# Nanobody swaps against a type IV secretion inner membrane protein

The target is the inner membrane channel protein for type IV secretion of the T-DNA complex.

Target sequence: MAALTPLKTVEPFVIRVDRATGAVDVARGLSAESGPVQYEEAVSKYFLARYVRAREGYLDAAARENFRLVSILSGPEAQQRWAEQFRGTNPSSPQNLYGPQAEAVASIRTVAFINPEVATVRYRLTVRRAHQSEQSDWIATIRFAYSRAPLTEADRLLNPLGFQVLSYRSDPEVIP

Starting nanobody, numbered sequentially along the chain: EVQLVESGGGLVQAGGSLRLSCVASGITIENNLMAWYRQPPGNERDWVATILFKATNYADSVKGRFTVSRDNAKNTLYLQMNSLEPEDTATYYCWDFDSKIWGQGTLVTVSS

Here is the predicted structure of the unmutated complex.
Amino acid sequence: MAALTPLKTVEPFVIRVDRATGAVDVARGLSAESGPVQYEEAVSKYFLARYVRAREGYLDAAARENFRLVSILSGPEAQQRWAEQFRGTNPSSPQNLYGPQAEAVASIRTVAFINPEVATVRYRLTVRRAHQSEQSDWIATIRFAYSRAPLTEADRLLNPLGFQVLSYRSDPEVIP
Amino acid sequence: EVQLVESGGGLVQAGGSLRLSCVASGITIENNLMAWYRQPPGNERDWVATILFKATNYADSVKGRFTVSRDNAKNTLYLQMNSLEPEDTATYYCWDFDSKIWGQGTLVTVSS
Repeated sequence: MAALTPLKTVEPFVIRVDRATGAVDVARGLSAESGPVQYEEAVSKYFLARYVRAREGYLDAAARENFRLVSILSGPEAQQRWAEQFRGTNPSSPQNLYGPQAEAVASIRTVAFINPEVATVRYRLTVRRAHQSEQSDWIATIRFAYSRAPLTEADRLLNPLGFQVLSYRSDPEVIP
Repeated sequence: EVQLVESGGGLVQAGGSLRLSCVASGITIENNLMAWYRQPPGNERDWVATILFKATNYADSVKGRFTVSRDNAKNTLYLQMNSLEPEDTATYYCWDFDSKIWGQGTLVTVSS
């Protein structure tokens, strides 16, 4: 019966820890010397949804801001791949696919966690051109982590917890 | 209309404490990424603290002295400031990342 002892230190200090406030969060916060930092799933859902909306949506007037947001929420390798995809000389880049007259909106349907470091995000992409509207369903598979790496003050406005996408792949969701 | 209204600032002696409040209307802060910033006289705004659900993060200059929290029932964000130093003198603002709205600020003056 030894395994059942950790029964109720959980009370733990819920109240006391909340006033010290960060005791739990500090233990689970960003760390350069420790193992991976993890937050509750709701925090990761927030950033994953924000990432997918910015990466897969398109409005020409906001394209630069969204490019920067996706970049700041990406680790170095994913950031490089994103920059290559977004380059104006790439015929498949969002600005070339959509142009100034089209608008794409990614509506998040679900965020599911395969494990603490990998999520799937199902979203519907609605693309409007003039008086036409098309919808398609997609599933993004995202590996992510939280980093302590230093950030500029401007970057901290967008990524105060150090969220990073490490790999990203989006595929059409085939519906029979 | 989204509004954020800070209060609780004032004059305090070094070593003292204050609690700032930011009352939100037009949004529900429970699920929002929120932050406190401060602007020292004649300087740019500096980040102080961030909260999302139970996750928090702090600028190095305030770690261990300041605590960000919220009361979802009152739709209010708090900043508990302890062991205040003259360098903490600034106008303090709350910030909502989704609506990109600042409050009007509340002045904190820490005397020697």

All structures and binding changes here are a computational model's assessment of predicted interfaces, not measurements.

## CDR3 at the target's Tyr46, Arg50 and Leu158

The first design makes the CDR3 swap Asp98Ala, which is predicted to weaken binding. Asp98 lies against the target's Tyr46, hydrogen bonds to it and forms a salt bridge with the target's Arg50. A methyl group can make neither polar interaction, and the model finds no reliable placement for the variant. The starting nanobody remains the incumbent.

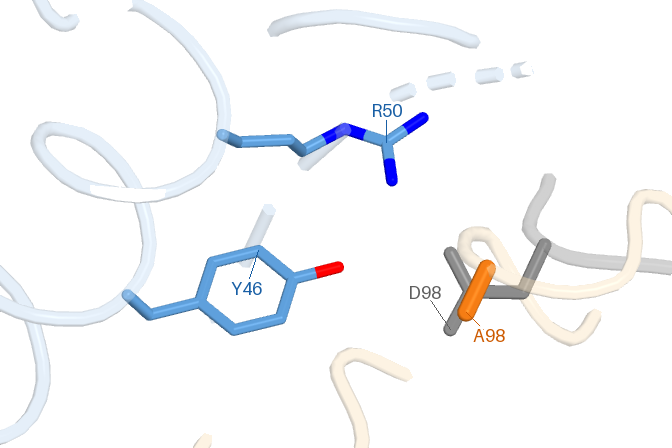
Asp98Ala beside the target's Tyr46 and Arg50, with the old side chain in gray, the new one in orange and target residues in blue. Throughout, dashed lines are the polar contacts of just the one model drawn; only those that persist from model to model count as bonds in the text.

Next door, Phe97Val is predicted to boost binding greatly. Phenylalanine spreads across the target's Leu157, Leu158 and Pro160, whereas valine touches only Leu158. The nanobody repositions, and its Trp95 gains a hydrogen bond to the backbone of the target's Leu157. A plausible reading is that the ring holds CDR3 away from a better fit, while valine supplies hydrophobic contact with less bulk. This design becomes the incumbent.

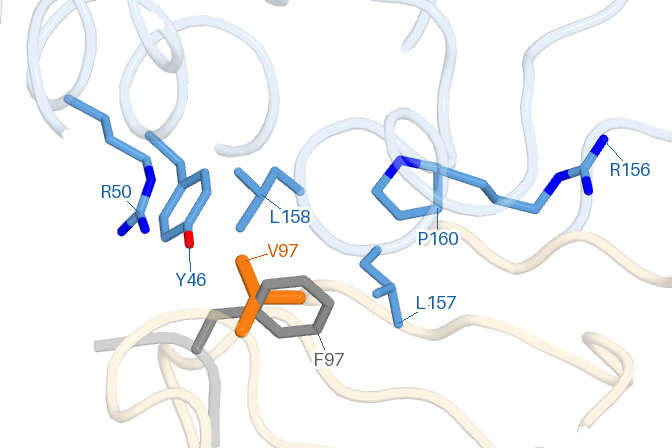
Phe97Val with the target's Arg50, Leu157, Leu158 and Pro160.

## CDR2 and its CDR3 partners

Combining Leu52Ile and Lys54Ala in CDR2 with Val97Gly is predicted to be severely damaging. In the incumbent, Leu52 nestles against the target's Val43, Tyr46 and Phe47, Lys54 contacts the target's Glu40 and makes a backbone hydrogen bond with it, and Val97 meets the target's Leu158. The swaps reshape the first side chain, truncate the second and remove the third. No dependable complex emerges, and the blame cannot be divided, so all are dropped.

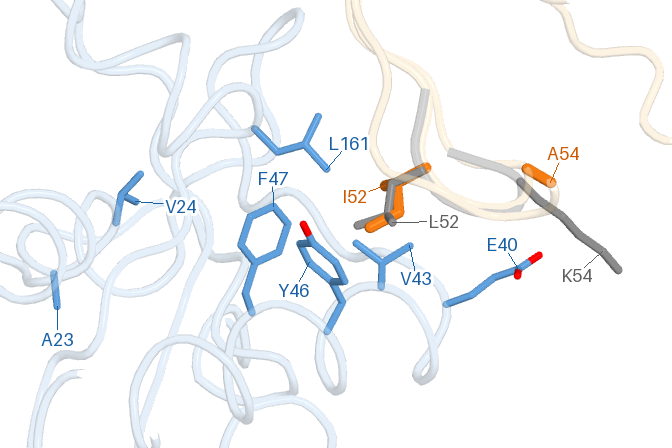
Leu52Ile and Lys54Ala near the target's Glu40, Val43, Tyr46 and Phe47.

Ile51Gln, also in CDR2, is predicted to be tolerated, with essentially no change. Neither isoleucine nor glutamine keeps up a contact with the target, which probably explains why the added polarity matters so little. With nothing gained, Ile51 stays.

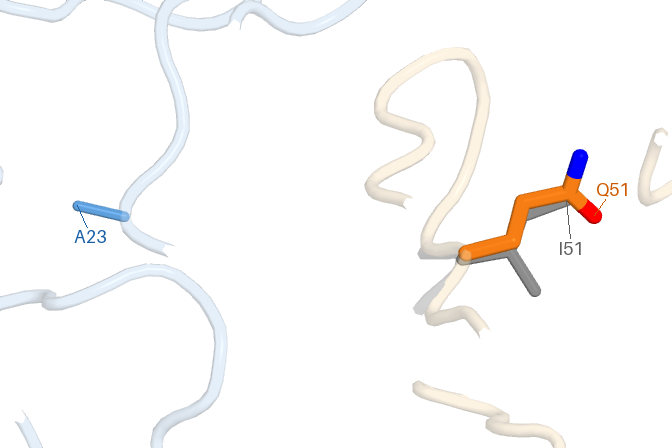
Ile51Gln with the target's Ala23.

The design with Leu52Phe, Val97Tyr and Asp98Glu is predicted to diminish binding sharply. Phe52 keeps leucine's partners and adds the target's Leu161. Tyr97 trades the target's Leu158 for Leu157 and Pro160, and hydrogen bonds to the Arg156 backbone. Glu98, despite retaining the charge, lets go of the target's Tyr46 and Arg50.

As the nanobody moves, it loses both the Trp95 hydrogen bond and the salt bridge from its Lys100 to the target's Glu65. Its Trp47 gains a backbone hydrogen bond to the target's Glu153, but its Asp46 ends up near that same negative charge. The new contacts apparently fail to repay the losses, and the incumbent stands.

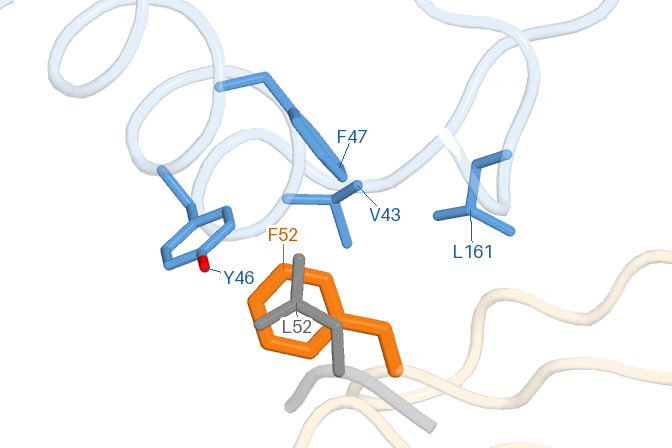
Leu52Phe among the target's Val43, Tyr46, Phe47 and Leu161.

## Positions 55 and 57 near the target's Pro160 and Leu161

Asn57Ile in CDR2 is predicted to strengthen binding. Asn57 hydrogen bonds to the backbone of the target's Pro160 in the starting complex, but in the incumbent it only grazes Pro160 and Leu161. With an adjustment in the nanobody's position, isoleucine settles against both. This nonpolar loop surface likely suits a hydrocarbon side chain better than a short amide. Ile57 joins Val97 in the new incumbent.

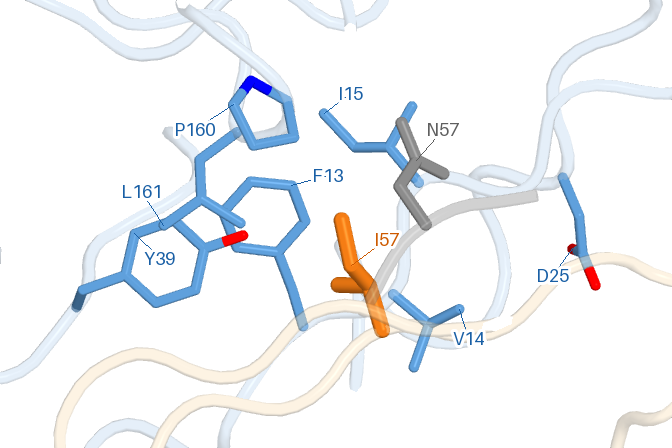
Asn57Ile beside the target's Tyr39, Pro160 and Leu161.

A large loss of binding is predicted for Ile57Asp together with Asp98Phe and Lys100Glu. Asp57 brings a charge to the position facing the target's Pro160 and Leu161. In CDR3, Phe98 cannot reproduce the polar links to the target's Tyr46 and Arg50, and Glu100 reverses the charge that pairs with the target's Glu65. Any of these could hurt, and the model cannot place this variant convincingly. None is kept.

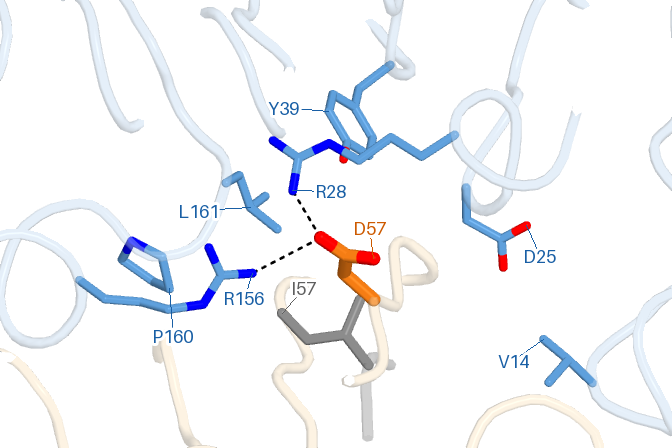
Ile57Asp with the target's Tyr39, Arg156, Pro160 and Leu161.

Pairing Ile57Asp with Val97Phe and Ser99Arg is predicted to weaken binding drastically. The nanobody sits differently, and Asp57 merely brushes the target's Pro160 and Leu161. Phe97 keeps the backbone hydrogen bond that Val97 now makes to the target's Arg50, and again covers Leu157, Leu158 and Pro160. Position 99 in CDR3 has no lasting contact as either residue. Undoing both earlier gains is the likely problem, though Arg99 is not tested separately. The incumbent holds.

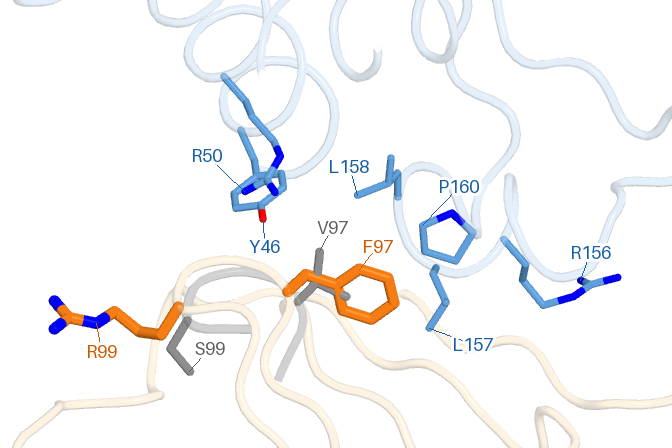
Val97Phe and Ser99Arg near the target's Arg50, Leu157, Leu158 and Pro160.

The CDR2 swap Ala55Val is predicted to be damaging. Alanine rests against the target's Tyr39, and valine reaches Leu161 as well. However, the nanobody is displaced, losing the backbone hydrogen bonds from its Lys54 to the target's Glu40 and from its Val97 to the target's Arg50. The site seems to have little room for a branched side chain, so Ala55 is retained.

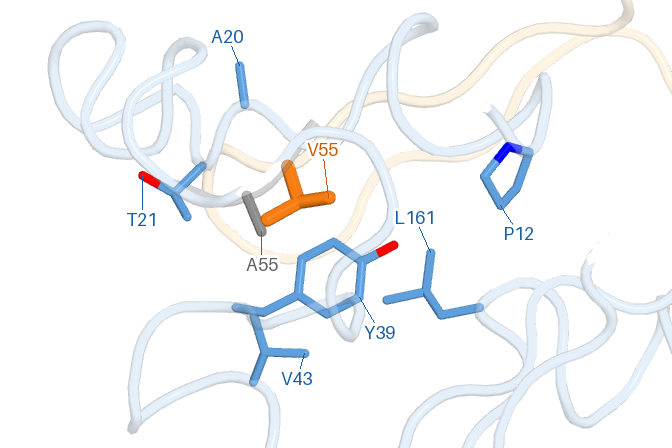
Ala55Val with the target's Tyr39, Val43 and Leu161.

With Ile57Arg, predicted binding is about unchanged. Arginine maintains contact with the target's Leu161 and hydrogen bonds to the Pro160 backbone in place of isoleucine's nonpolar contact there. The rearranged complex brings the nanobody's Thr50 and Leu52 against the target's Leu161, but loses the Val97 hydrogen bond. Arginine's long aliphatic stem may stand in for isoleucine, so charge as such seems acceptable here. Ile57 stays.

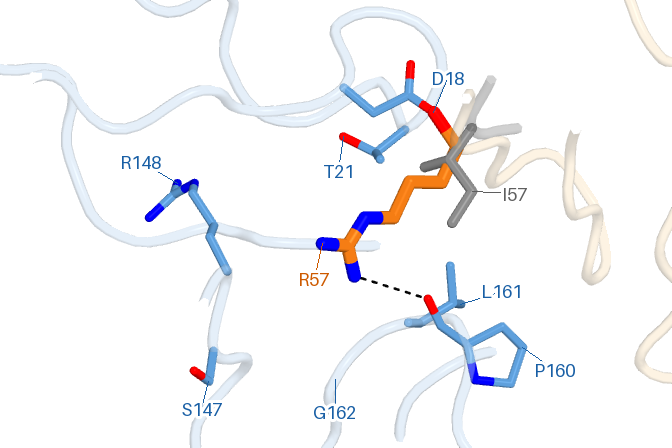
Ile57Arg beside the target's Pro160, Leu161 and Gly162.

## The helix carrying the target's Val43 to Arg50, and its neighboring loops

Leu52Trp is predicted to be highly damaging. Leucine fits against the target's Val43, Tyr46 and Phe47, and with tryptophan there is no credible bound arrangement. Both side chains are hydrophobic, so shape is the likelier issue: a rigid indole probably cannot fit where leucine does. The incumbent keeps Leu52.

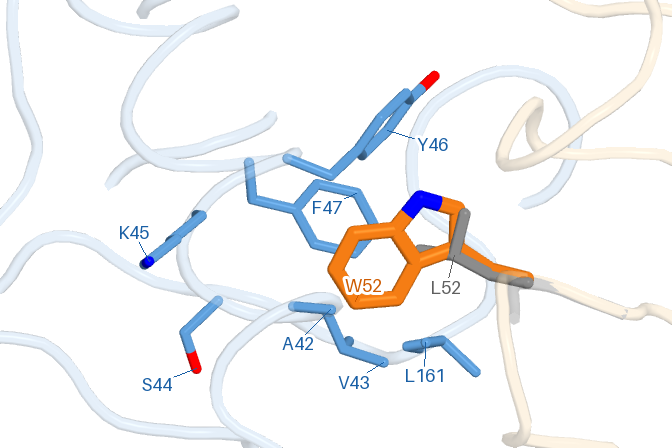
Leu52Trp, with the variant overlaid on the earlier design's pose, near the target's Val43, Tyr46 and Phe47.

For Lys54Met, the model predicts greatly diminished binding. The backbone hydrogen bond with the target's Glu40 disappears as the nanobody moves, and methionine only skims the target's Val24 and Glu40. Losing a positive charge near a glutamate could contribute, but no salt bridge is seen there, and the contacts do not fully explain so large a drop. Lys54 is kept.

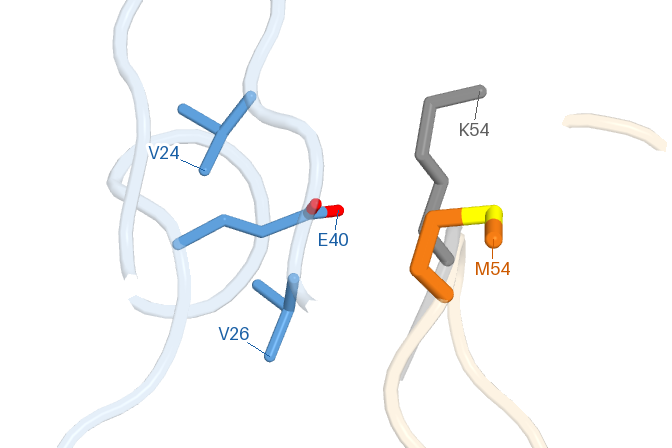
Lys54Met with the target's Val24, Val26 and Glu40.

Asp98Leu is predicted to diminish binding. Leucine leans against the target's Arg50 but gives up the salt bridge and the interactions with Tyr46. The complex also rearranges, and Val97 loses its backbone hydrogen bond. Taken with the alanine result, this suggests that position 98 needs aspartate's polar chemistry more than nonpolar bulk. The swap is discarded.

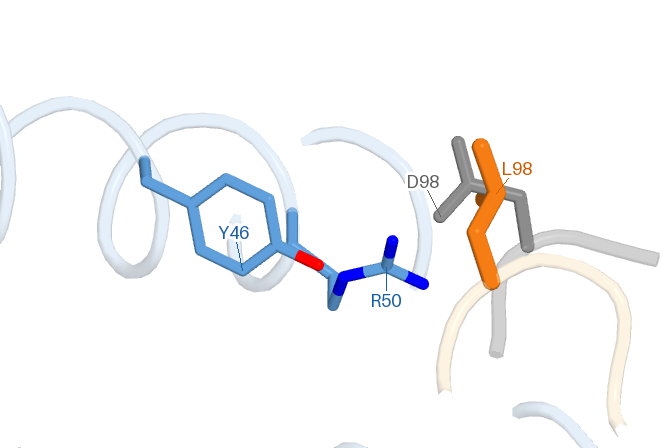
Asp98Leu facing the target's Tyr46 and Arg50.

Together, Leu33Phe in CDR1 and Leu52Arg and Tyr58Leu in CDR2 are predicted to weaken binding severely. Leu33 normally lies against the target's Tyr46, Phe47 and Pro160, sharing the aromatic residues with Leu52, while Tyr58 makes no consistent contact. The model offers no trustworthy complex for the variant. Extra bulk and a charge on this hydrophobic patch are plausible causes, though no swap is isolated. The incumbent is unchanged.

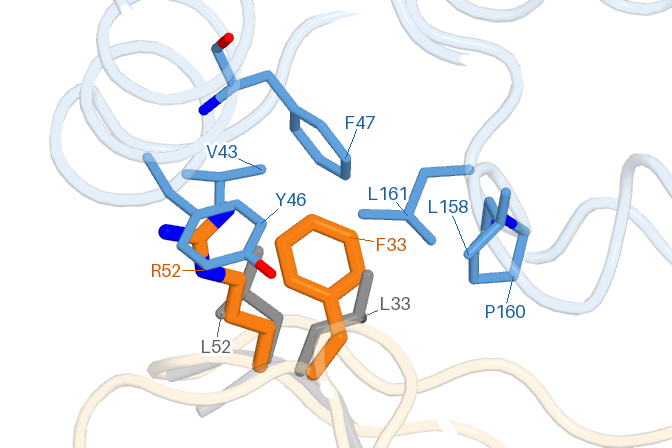
Leu33Phe and Leu52Arg, with the variant overlaid on the earlier design's pose, near the target's Val43, Tyr46, Phe47 and Pro160.

## CDR2 and CDR3 along the target's Leu158 to Leu161 stretch

The combination of Thr56Ser, Ile57Leu and Lys100Tyr is predicted to be advantageous. Position 56 in CDR2 stays clear of the target, and Leu57 keeps the contact with the target's Leu161 while releasing Pro160. Tyr100 exchanges lysine's salt bridge to the target's Glu65 for a hydrogen bond to Arg50 and nonpolar contact with Leu158. In the adjusted complex, Asp98 loses its salt bridge but still holds the target's Tyr46.

Tyrosine's ring and hydroxyl suit a site where leucine and arginine meet, although the gain belongs to the swaps as a set. All three enter the incumbent.

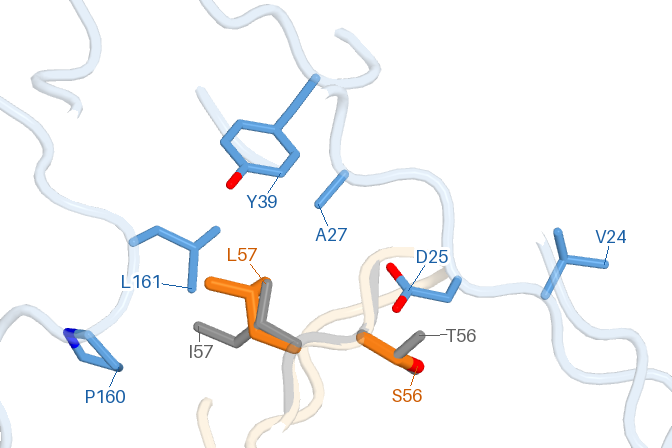
Ile57Leu and Thr56Ser, with the old binder overlaid on the new pose, near the target's Tyr39, Pro160 and Leu161.

Phe53Gly with Ser56Thr and Val97Phe is predicted to diminish binding heavily. Glycine removes the CDR2 ring that covers the target's Ala42 and Val43, and Phe97 restores bulk where valine meets the target's Leu158 and Arg50. Position 56 has no contact to lose. No well-defined complex results, and since Phe97 is already disfavored, the cost of Phe53Gly alone is unclear. The incumbent stays.

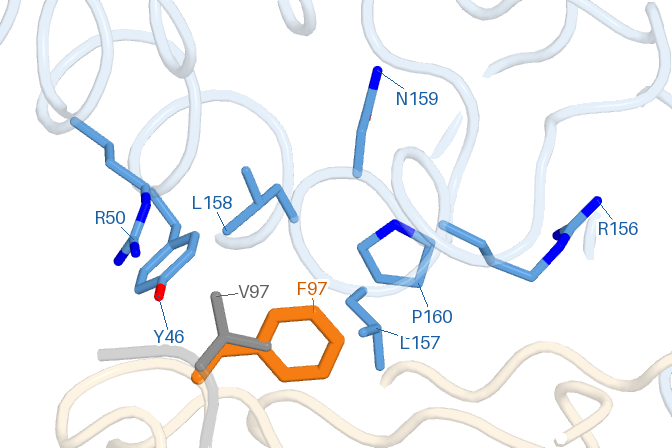
Val97Phe with the target's Arg50, Leu157, Leu158 and Pro160.

## What this target wants

The best design overall carries Thr56Ser, Asn57Leu, Phe97Val and Lys100Tyr. It is predicted to bind far more strongly than the starting nanobody, with a confidently modelled interface.

Final sequence: EVQLVESGGGLVQAGGSLRLSCVASGITIENNLMAWYRQPPGNERDWVATILFKASLYADSVKGRFTVSRDNAKNTLYLQMNSLEPEDTATYYCWDVDSYIWGQGTLVTVSS

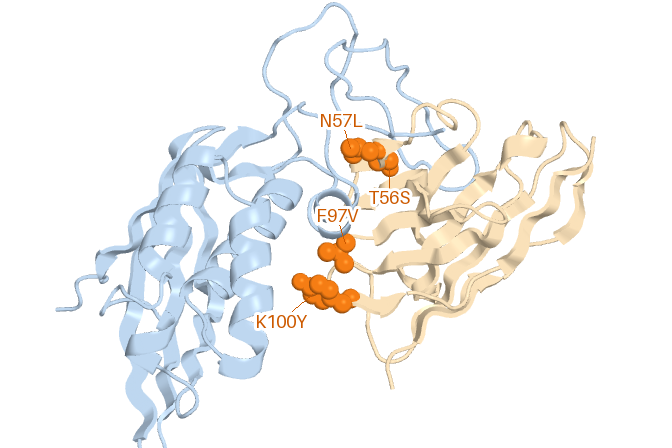
The whole final complex, with the target in pale blue, the nanobody in pale orange and side chains that differ from the start as orange spheres.

The predictions favor closely fitted hydrophobic side chains on the target's helix from Ala42 to Phe47, supplied by the nanobody's Leu33, Leu52 and Phe53. Of these, Leu52 is best supported, since tryptophan alone there is highly damaging in the model. Nearby, they favor a small Ala55 against the target's Tyr39 and Lys54 by its Glu40.

Along the target's Arg156 to Leu161, the predictions favor compact valine at nanobody position 97 and isoleucine or leucine at 57, where arginine does about as well as isoleucine. The nanobody's Tyr37, Trp47, Thr50, Trp95 and Trp102 also line this stretch, though none is varied. For polar contacts, they favor Asp98, whose hydrogen bond to the target's Tyr46 outlasts its salt bridge, and, as part of a combination, Tyr100 reaching the target's Arg50 and Leu158.

The predictions argue against aromatic rings at nanobody position 97, extra bulk at 52 or 55, methionine at 54 and nonpolar replacements at 98. Aspartate at 57 is also suspect, though it appears only in combinations. Throughout, a side chain that touches more of the target is not necessarily favored, especially when it displaces backbone hydrogen bonds elsewhere.